# Designing a minibinder for FlgN

The target is the FlgN protein from Planococcaceae.

Target sequence: MLQLITTLKELMVILEKLINLAERKKVVLVERKVDELNQLVQEEAKIIKQLNQVDQEREQLVESVMQNHPSLSFSQFVEQLPDELTRKNLQSKLKTLQQLMMELHDINKVNESLIEDSVNFVQHMIEHITKSKQQHFNYQSPIGQQKSQTSNRGFFDTKA

Starting binder: MTEEEKLRLYKALLQISHAQLVIQELYIKVFDLDEENPGKSKELRKQVRELMKEVERALREVNQ

Computed backbone of the complex, before any changes:
């Protein structure tokens, strides 16, 4: 359990960095400063690599802990832990993790809209490259679900 | 904006979209910790990963 708590702390630090970077991207996307945007992209790629590594460790630890509890969610398993300090510590970290993910998700929704605006701006340039990539994605969060869009979110297809 | 700048902007937008898809997959995984119906979350994660592959393909095509 201590190793899992440490991993969750690391994940929270990484999410705080991604939130900061997402706010900075919003400003740069509005201004369409390509060189600044590319620098943020390079910073993000390094942080995303760290995110994947820490999240993979988290998954392996959770899978190991949960192998004898197939009918429980992880939150339900934590609720049944006998040690009060460990239980409350994990519950607090799970709540903070969810709050950080919700904050990052909300900022990224704004940035996705700005990305779509920028794609429309360069549409003639990219038309030949992306035309076969018409995809729509209707995102629904399992926990904080709200209908925020009436159409699918394709990664760059605004002509559907 | 020049045509070269438009291409560089498009590449950056693809890279950002890929990063946001990675984050979306994490978002689904984090909230899936509380959900008793993992089939829906697995379907959503599959859709996110398919979009990631499409962005990766677009990046390869732009770099040709």
């Amino acid at each position: 359990m201590l190793q899992l708590i440490t991993t969750l702390k690391e994940l929270m630090v990484i999410l705080e960095k991604l939130i900061n970077l997402a706010e900075r991207k919003k400003v740069v996307l509005v201004e369409r400063k390509v060189d600044e945007l590319n620098q943020l992209v390079q910073e993000e790629a390094k942080i995303i690599k760290q995110l994947n590594q820490v999240d993979q460790e988290r998954e392996q630890l959770v899978e190991s802990v949960m192998q004898n509890h197939p009918s429980l969610s992880f939150s339900q398993f934590v609720e049944q832990l006998p040690d009060e300090l460990t239980r409350k510590n994990l519950q607090s970290k799970l709540k903070t993790l969810q709050q950080l993910m919700m904050e990052l998700h909300d900022i990224n929704k704004v940035n996705e809209s700005l990305i779509e605006d920028s794609v429309n701006f360069v549409q003639h340039m990219i038309e030949h490259i992306t035309k076969s990539k018409q995809q729509h994605f209707n995102y629904q969060s399992p926990i904080g679900q709200q209908k925020s869009q009436t159409s699918n979110r394709g990664f760059f297809d605004t002509k559907a | 904006m020049t045509e070269e700048e438009k291409l560089r902007l498009y590449k950056a937008l693809l890279q950002i979209s890929h990063a946001q898809l990675v984050i979306q997959e994490l978002y689904i995984k984090v909230f899936d910790l509380d959900e008793e119906n993992p089939g829906k979350s697995k379907e959503l994660r599959k859709q996110v990963r398919e979009l990631m592959k499409e962005v990766e393909r677009a990046l390869r095509e732009v770099n040709q």

All structures and changes in binding described here are computed predictions, not measurements.

## Along the binder's first helix

The parent, meaning the best design so far, is initially the starting binder. How does it fare with Y10→K/I16→F/K29→R/L44→M? In the first helix, Y10 touches target I126 and I129, I16 sits against target K25, L37, V41 and I115, and K29 forms salt bridges with target D55 and E59. L44, in the second helix, has no steady contact.

Prediction: The mutant is predicted to be very harmful and is dropped. No reliable pose emerges, so the cause is unclear, though phenylalanine may be too bulky for the space around position 16.

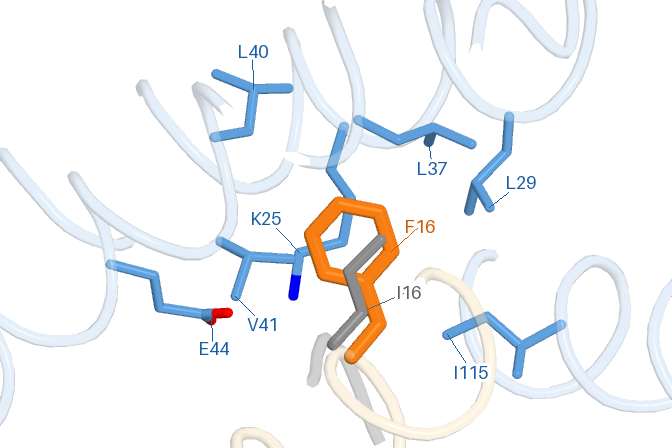
I16→F beside target K25, L37, V41 and I115, with the old side chain gray, the new one orange and target residues blue. Throughout, dashed lines are the polar contacts of just the one model drawn; the text follows the consensus of the predictions, so the two can differ.

What about K6→F/K29→R? K6 lies against target V122 and M125, and K29 pairs with target D55 and E59.

Prediction: This pair is expected to be harmful. F6 adds target I126 and I129, but the binder shifts and its A19 and V22 leave target I48. R29 keeps only the D55 bridge and approaches target R58, where repulsion may contribute.

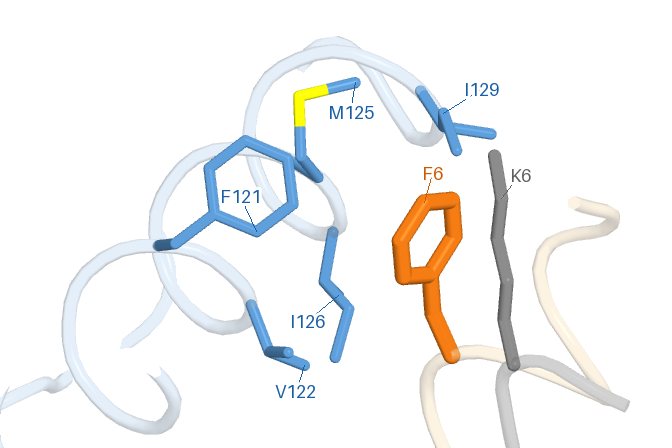
K6→F beside target V122, M125, I126 and I129.

Does V22→I/E36→F matter? V22 touches target I48, while E36, in the binder's loop, has no steady partner.

Prediction: The substitutions are predicted to be harmless but bring no gain, so the parent stays. I22 still meets target I48 and F36 finds no partner, leaving the added hydrophobic bulk apparently unused.

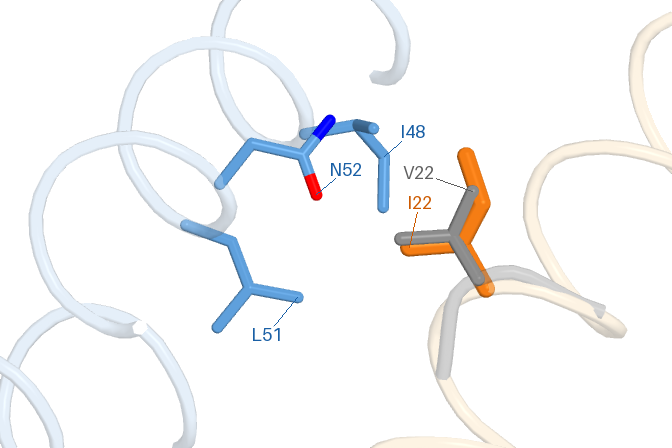
V22→I near target I48, L51 and N52.

What follows from V30→K/A58→G? V30 rests on target Q98 and M101, and second-helix A58 makes no steady contact.

Prediction: The modelled effect is very harmful. K30 trades its packing for salt bridges with target D55 and E59, nearing target R58 and touching F155 as the binder shifts. A charge probably suits the M101 surface poorly, and glycine may also weaken the second helix.

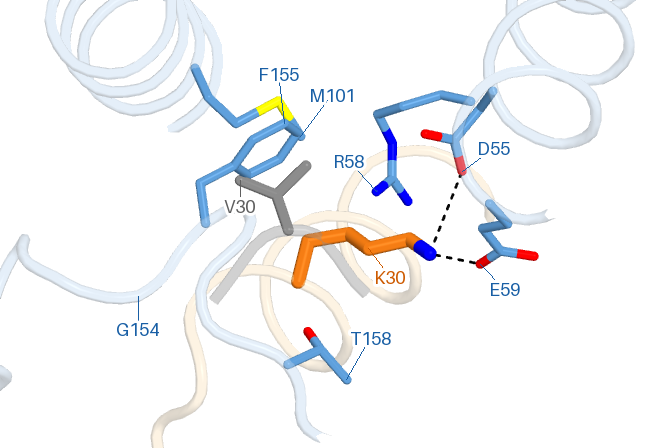
V30→K among target D55, R58, E59, M101 and F155.

How does L26→A/Y27→L fare? L26 touches target L51, D55 and M101. Y27 meets target M101 and H105 and hydrogen-bonds to target S141.

Prediction: Shrinking both is predicted to be harmful. A26 retains only target L51, L27 touches target M101 and L104, and the pose moves. The smaller side chains probably leave this patch underfilled.

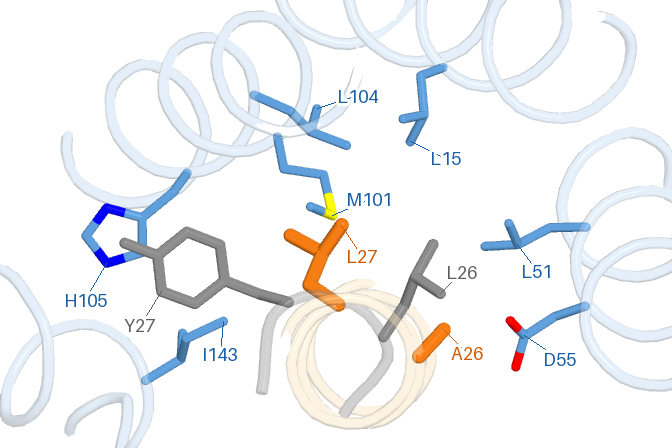
L26→A/Y27→L near target L51, D55, M101, L104 and H105.

What does K6→A/R8→L do? Near the binder's N-terminus, K6 touches target V122 and M125, while R8 touches target V34 and forms a salt bridge with D35.

Prediction: This mutant is predicted to be helpful and becomes the parent. Both new residues only graze the target, but the binder settles differently: its L9 gains target V122, L13 gains target L37, and S17 gains target Y139. Removing two long, charged side chains may permit this seating, although their separate effects are unknown.

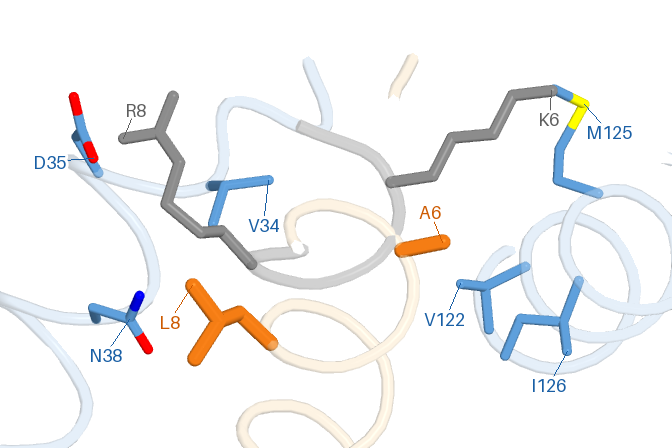
K6→A/R8→L near target V34, D35, V122 and M125.

## The middle and both ends of the first helix

What happens with Q20→M/L33→I? In this parent, Q20 touches target N108 and hydrogen-bonds to E112. L33, near the helix's end, lies on target F74 and makes backbone hydrogen bonds with F74 and S75.

Prediction: The computed effect is harmless, and the parent is retained. M20 spreads over target N108, N111, E112 and I115, while I33 loses steady contact in a shifted pose. Gains may offset losses.

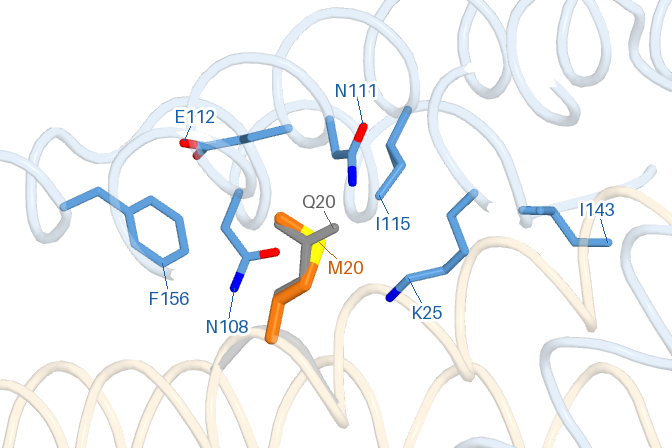
Q20→M beside target N108, N111, E112 and I115.

And T2→S/Y10→K/K29→R/D34→N? T2 grazes target I129, and Y10 now lies on target V122, Q123 and I126. K29 bridges to target D55 and E59, and D34 hydrogen-bonds to target S75 and Q98.

Prediction: Together they are expected to be harmful. S2 changes little, K10 hydrogen-bonds to target Q123, and N34 loses its hydrogen bonds. R29 again gives up target E59 and nears R58, making it a suspect, though it is not tested alone.

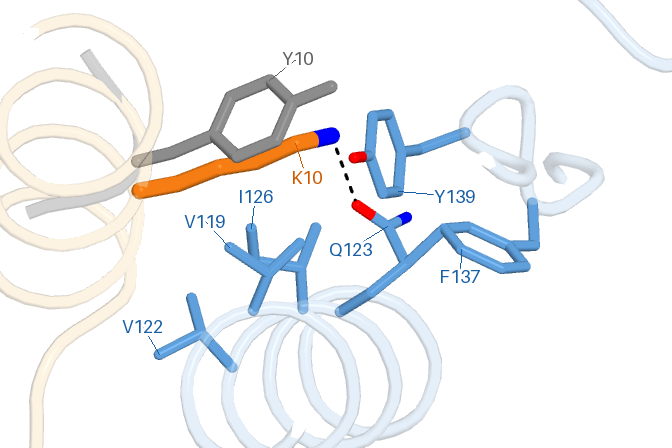
Y10→K near target V122, Q123 and I126.

How does Y10→M/A12→V compare? Y10 covers target V122, Q123 and I126, and A12 touches target L37.

Prediction: This pair is predicted to be harmless, without displacing the parent. M10 meets target V119 and V122, and V12 reaches target L37, N38 and V41. Position 10 apparently needs no aromatic ring, and position 12 accepts a slightly larger nonpolar group.

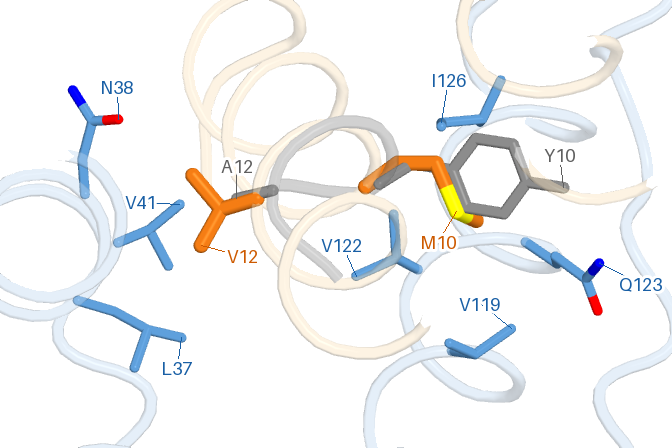
Y10→M/A12→V near target L37, V41, V119 and V122.

## Contacts from both helices

What comes of E3→G/A19→M/Y27→W/L51→E? E3 touches target I129 and T130, A19 target E44 and I48, and Y27 target M101, M102 and H105. The binder's second-helix L51 rests on target P142 and F155.

Prediction: The combination is predicted to be harmful. M19 adds target V41 and A45, and E51 forms a salt bridge with target K147. However, G3 nearly loses contact, and both W27 and binder F31 lose target M102. Poorer packing there may outweigh the additions.

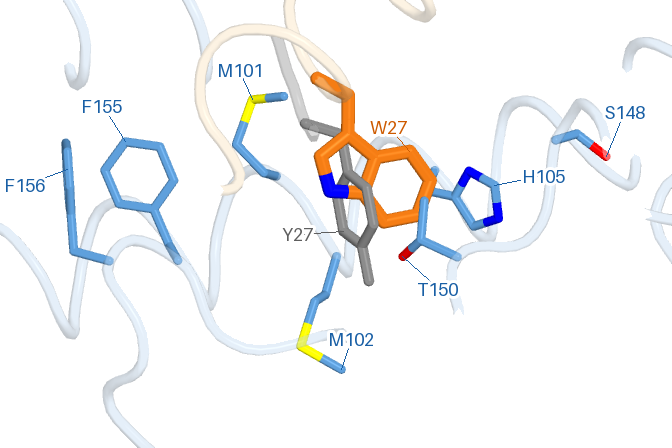
Y27→W near target M101, M102 and H105.

What about E3→Q/Y27→R/L44→M/Q47→K? E3 meets target I129 and T130, and Y27 target M101, M102 and H105. Second-helix L44 and Q47 only brush target Q146 and F155, respectively.

Prediction: The set is modelled as harmless, and the parent stands. Q3 keeps target I129, while M44 and K47 contribute little contact. R27 touches target M101, H105 and F156, so its long side chain may replace some of the ring's packing.

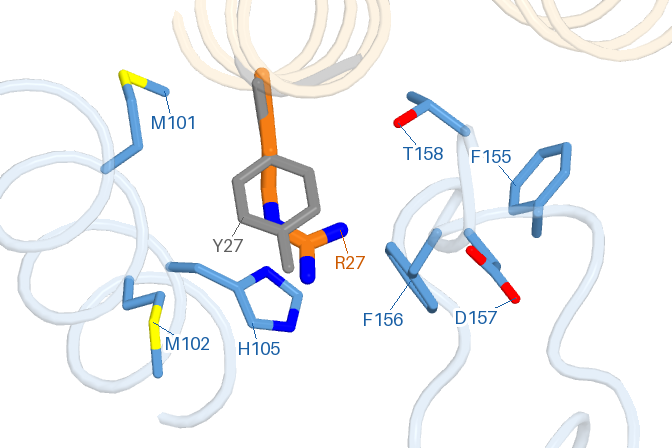
Y27→R near target M101, H105 and F156.

What results from Q24→R/K29→R/L33→K/L51→E? Q24 has no steady partner, and K29 pairs with target D55 and E59. L33 holds target F74 and S75, and binder L51 touches target P142 and F155.

Prediction: A harmful effect is expected. The pose shifts, R24 and E51 barely reach the target, and K33 loses contact. Since the mutant with I33 tolerates a similar loss, R29, again near target R58 and without E59, is the likelier culprit, perhaps alongside E51.

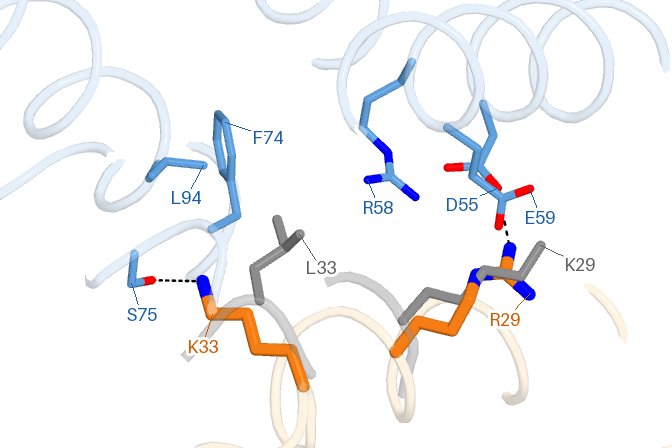
L33→K/K29→R near target D55, R58, E59, F74 and S75.

## The first helix and the adjoining loop

How does S17→A/V30→I/L33→P/D34→S fare? S17 touches target Y139, and V30 target L97, Q98 and M101. L33 and D34 engage target F74, S75 and Q98.

Prediction: This mutant is predicted to be harmful. A17 keeps its contact, but I30 leaves target L97 and Q98 for F156, and P33 and S34 end up near target Q149. Proline lacks a backbone NH and may distort the helix end, encouraging the shifted pose.

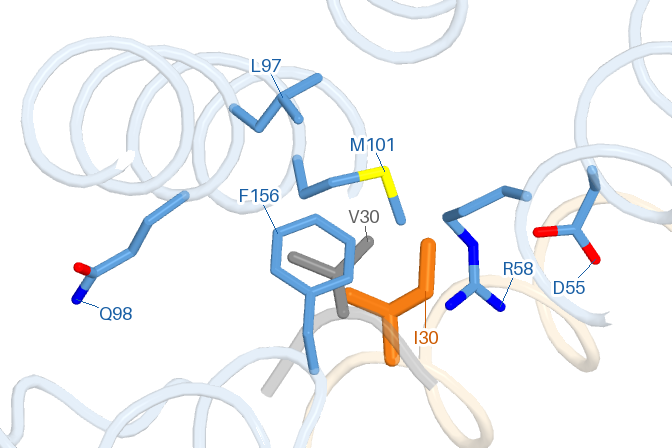
V30→I near target L97, Q98, M101 and F156.

What does A12→D/Q24→V do? A12 sits on target L37, while Q24 has no steady contact.

Prediction: The computed result is harmful. The binder is substantially repositioned, with D12 grazing target H105 and V24 landing on target V34, L37 and N38. Because valine is tolerated at position 12, a plausible cause is aspartate's charge facing a hydrophobic surface.

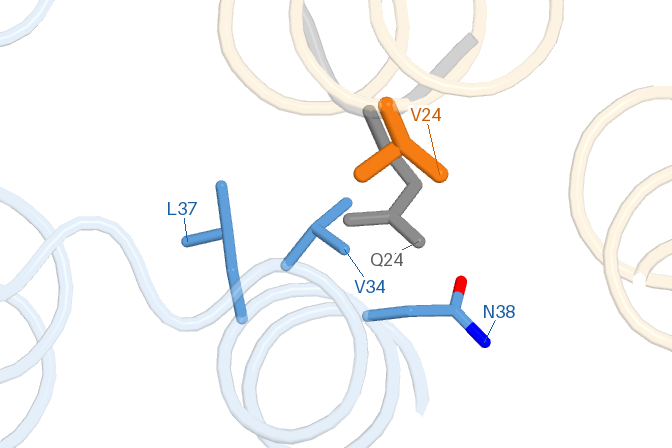
Q24→V near target V34, L37 and N38, with the old binder laid onto the new pose.

Does A19→S/E36→D make a difference? A19 touches target E44 and I48, and loop residue E36 now hydrogen-bonds to target Q76.

Prediction: Both together are expected to be harmless, leaving the parent in place. Serine is small enough to keep alanine's contacts. The shorter D36 barely reaches target Q76, suggesting that this hydrogen bond is dispensable.

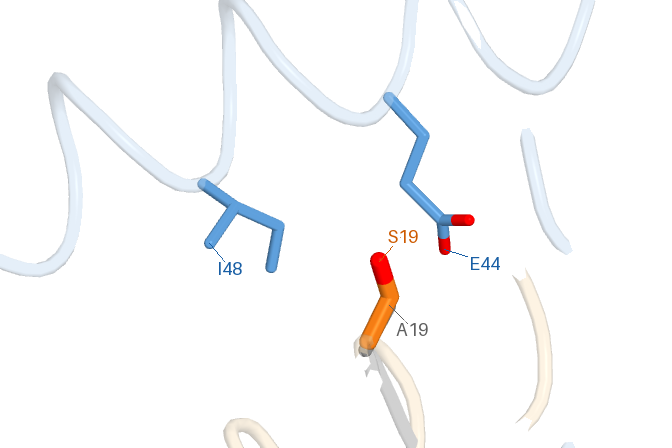
A19→S beside target E44 and I48.

What about D34→S/L51→G? D34 hydrogen-bonds to target S75 and Q98, and binder L51 lies on target P142 and F155.

Prediction: The pair is predicted to be harmless and is not carried forward. S34 retains the bond to target Q98, while G51 makes no steady contact. This second-helix packing seems to matter little.

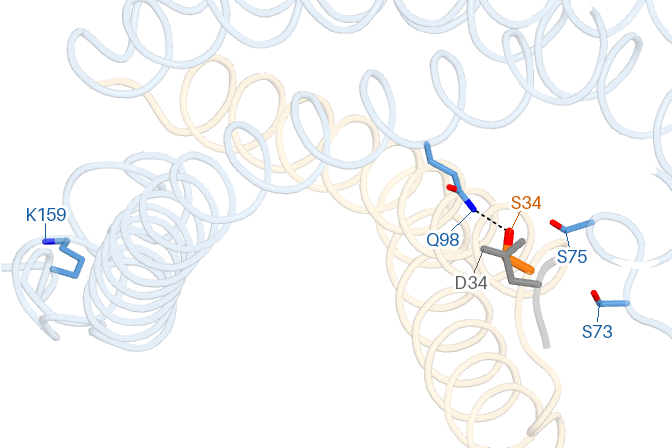
D34→S near target S75 and Q98.

## The central face of the first helix

How does Q24→M/L26→F compare? Q24 lacks a steady partner, and L26 touches target L51, D55 and M101.

Prediction: The modelled change is harmless, so the parent remains. M24 reaches target H105, and F26 adds target L11 and L15. There seems to be room for a ring, but contacts lost elsewhere, including binder A19 with target I48, may cancel any benefit.

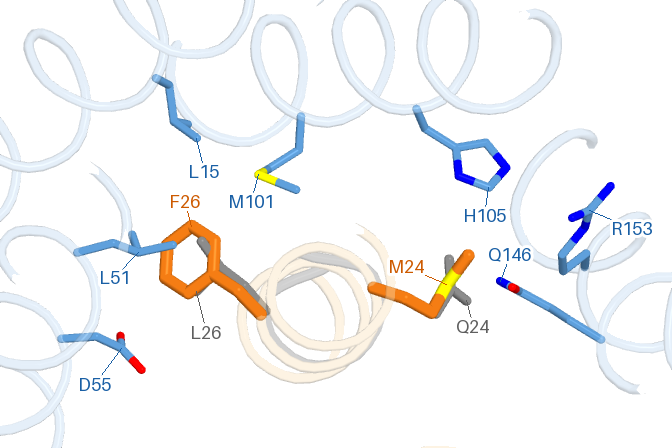
L26→F/Q24→M near target L15, L51, M101 and H105.

What follows from L9→Y/Y10→K/I16→S/S17→A? L9 touches target V122, and Y10 target V122, Q123 and I126. I16 sits against target K25, L37, V41 and I115, and S17 against target Y139.

Prediction: The mutant is predicted to be helpful and becomes the parent. Y9 spans target R32, V34, L37, S118 and V122. K10 keeps target V122 and hydrogen-bonds to Q123, S16 hydrogen-bonds to target K25, and A17 makes only glancing contact. The broad ring and new polar pairing may explain the gain, but neither is isolated. Y10→K and S17→A also occur in harmful mutants, so their value is uncertain.

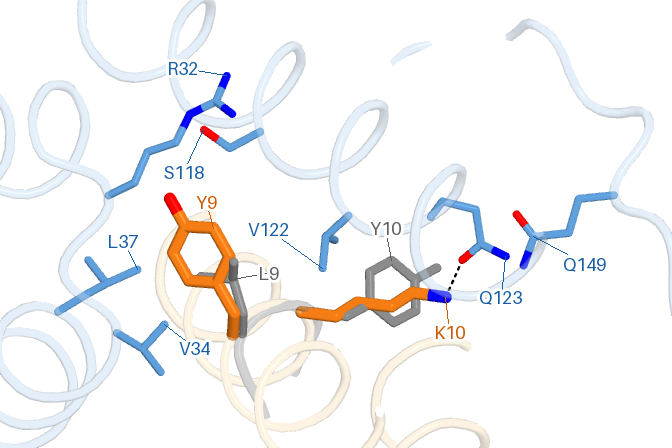
L9→Y/Y10→K near target R32, V34, L37, S118, V122 and Q123.

## What FlgN wants from a binder

The best design carries K6→A/R8→L/L9→Y/Y10→K/I16→S/S17→A. It is predicted to bind better than the starting binder, with a confidently modelled interface.

Final binder: MTEEEALLYKKALLQSAHAQLVIQELYIKVFDLDEENPGKSKELRKQVRELMKEVERALREVNQ

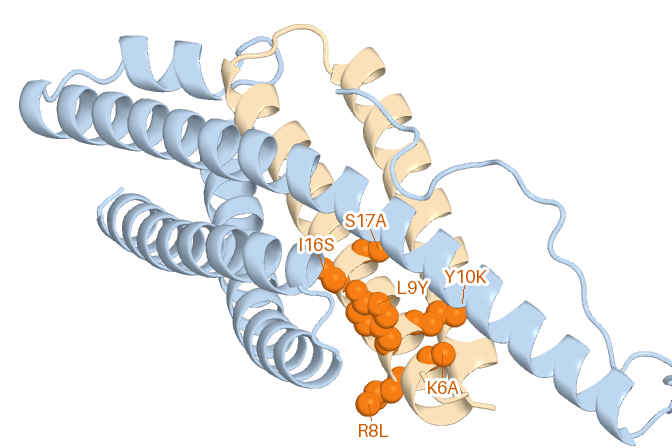
The whole final complex, with the target pale blue, the binder pale orange and side chains that differ from the start as orange spheres.

The predictions favor a long first helix that carries most of the interface. At its N-terminal end, they favor, in combination, a small residue at 6, leucine at 8, tyrosine at 9 spanning target V34, L37 and V122, and serine at 16 facing target K25. Binder L13 packs against target L37 and I115, while position 12 suits a small nonpolar group and position 10 accepts varied side chains.

Farther along, a small residue at 19 and hydrophobic ones at 22 and 23 cover target I48. Around target M101, the predictions favor leucine or phenylalanine at 26, tyrosine or arginine at 27, and valine at 30. Lysine at 29 pairs with both target D55 and E59. The loop and second helix appear more forgiving.

The substitutions to avoid, all judged in combination, are charges at 12 or 30, arginine at 29, phenylalanine at 6 or 16, proline at 33, glutamate at 51, and shrinking 26 and 27 together. Extra contacts at one position often bring no predicted gain when packing elsewhere along the helix is lost.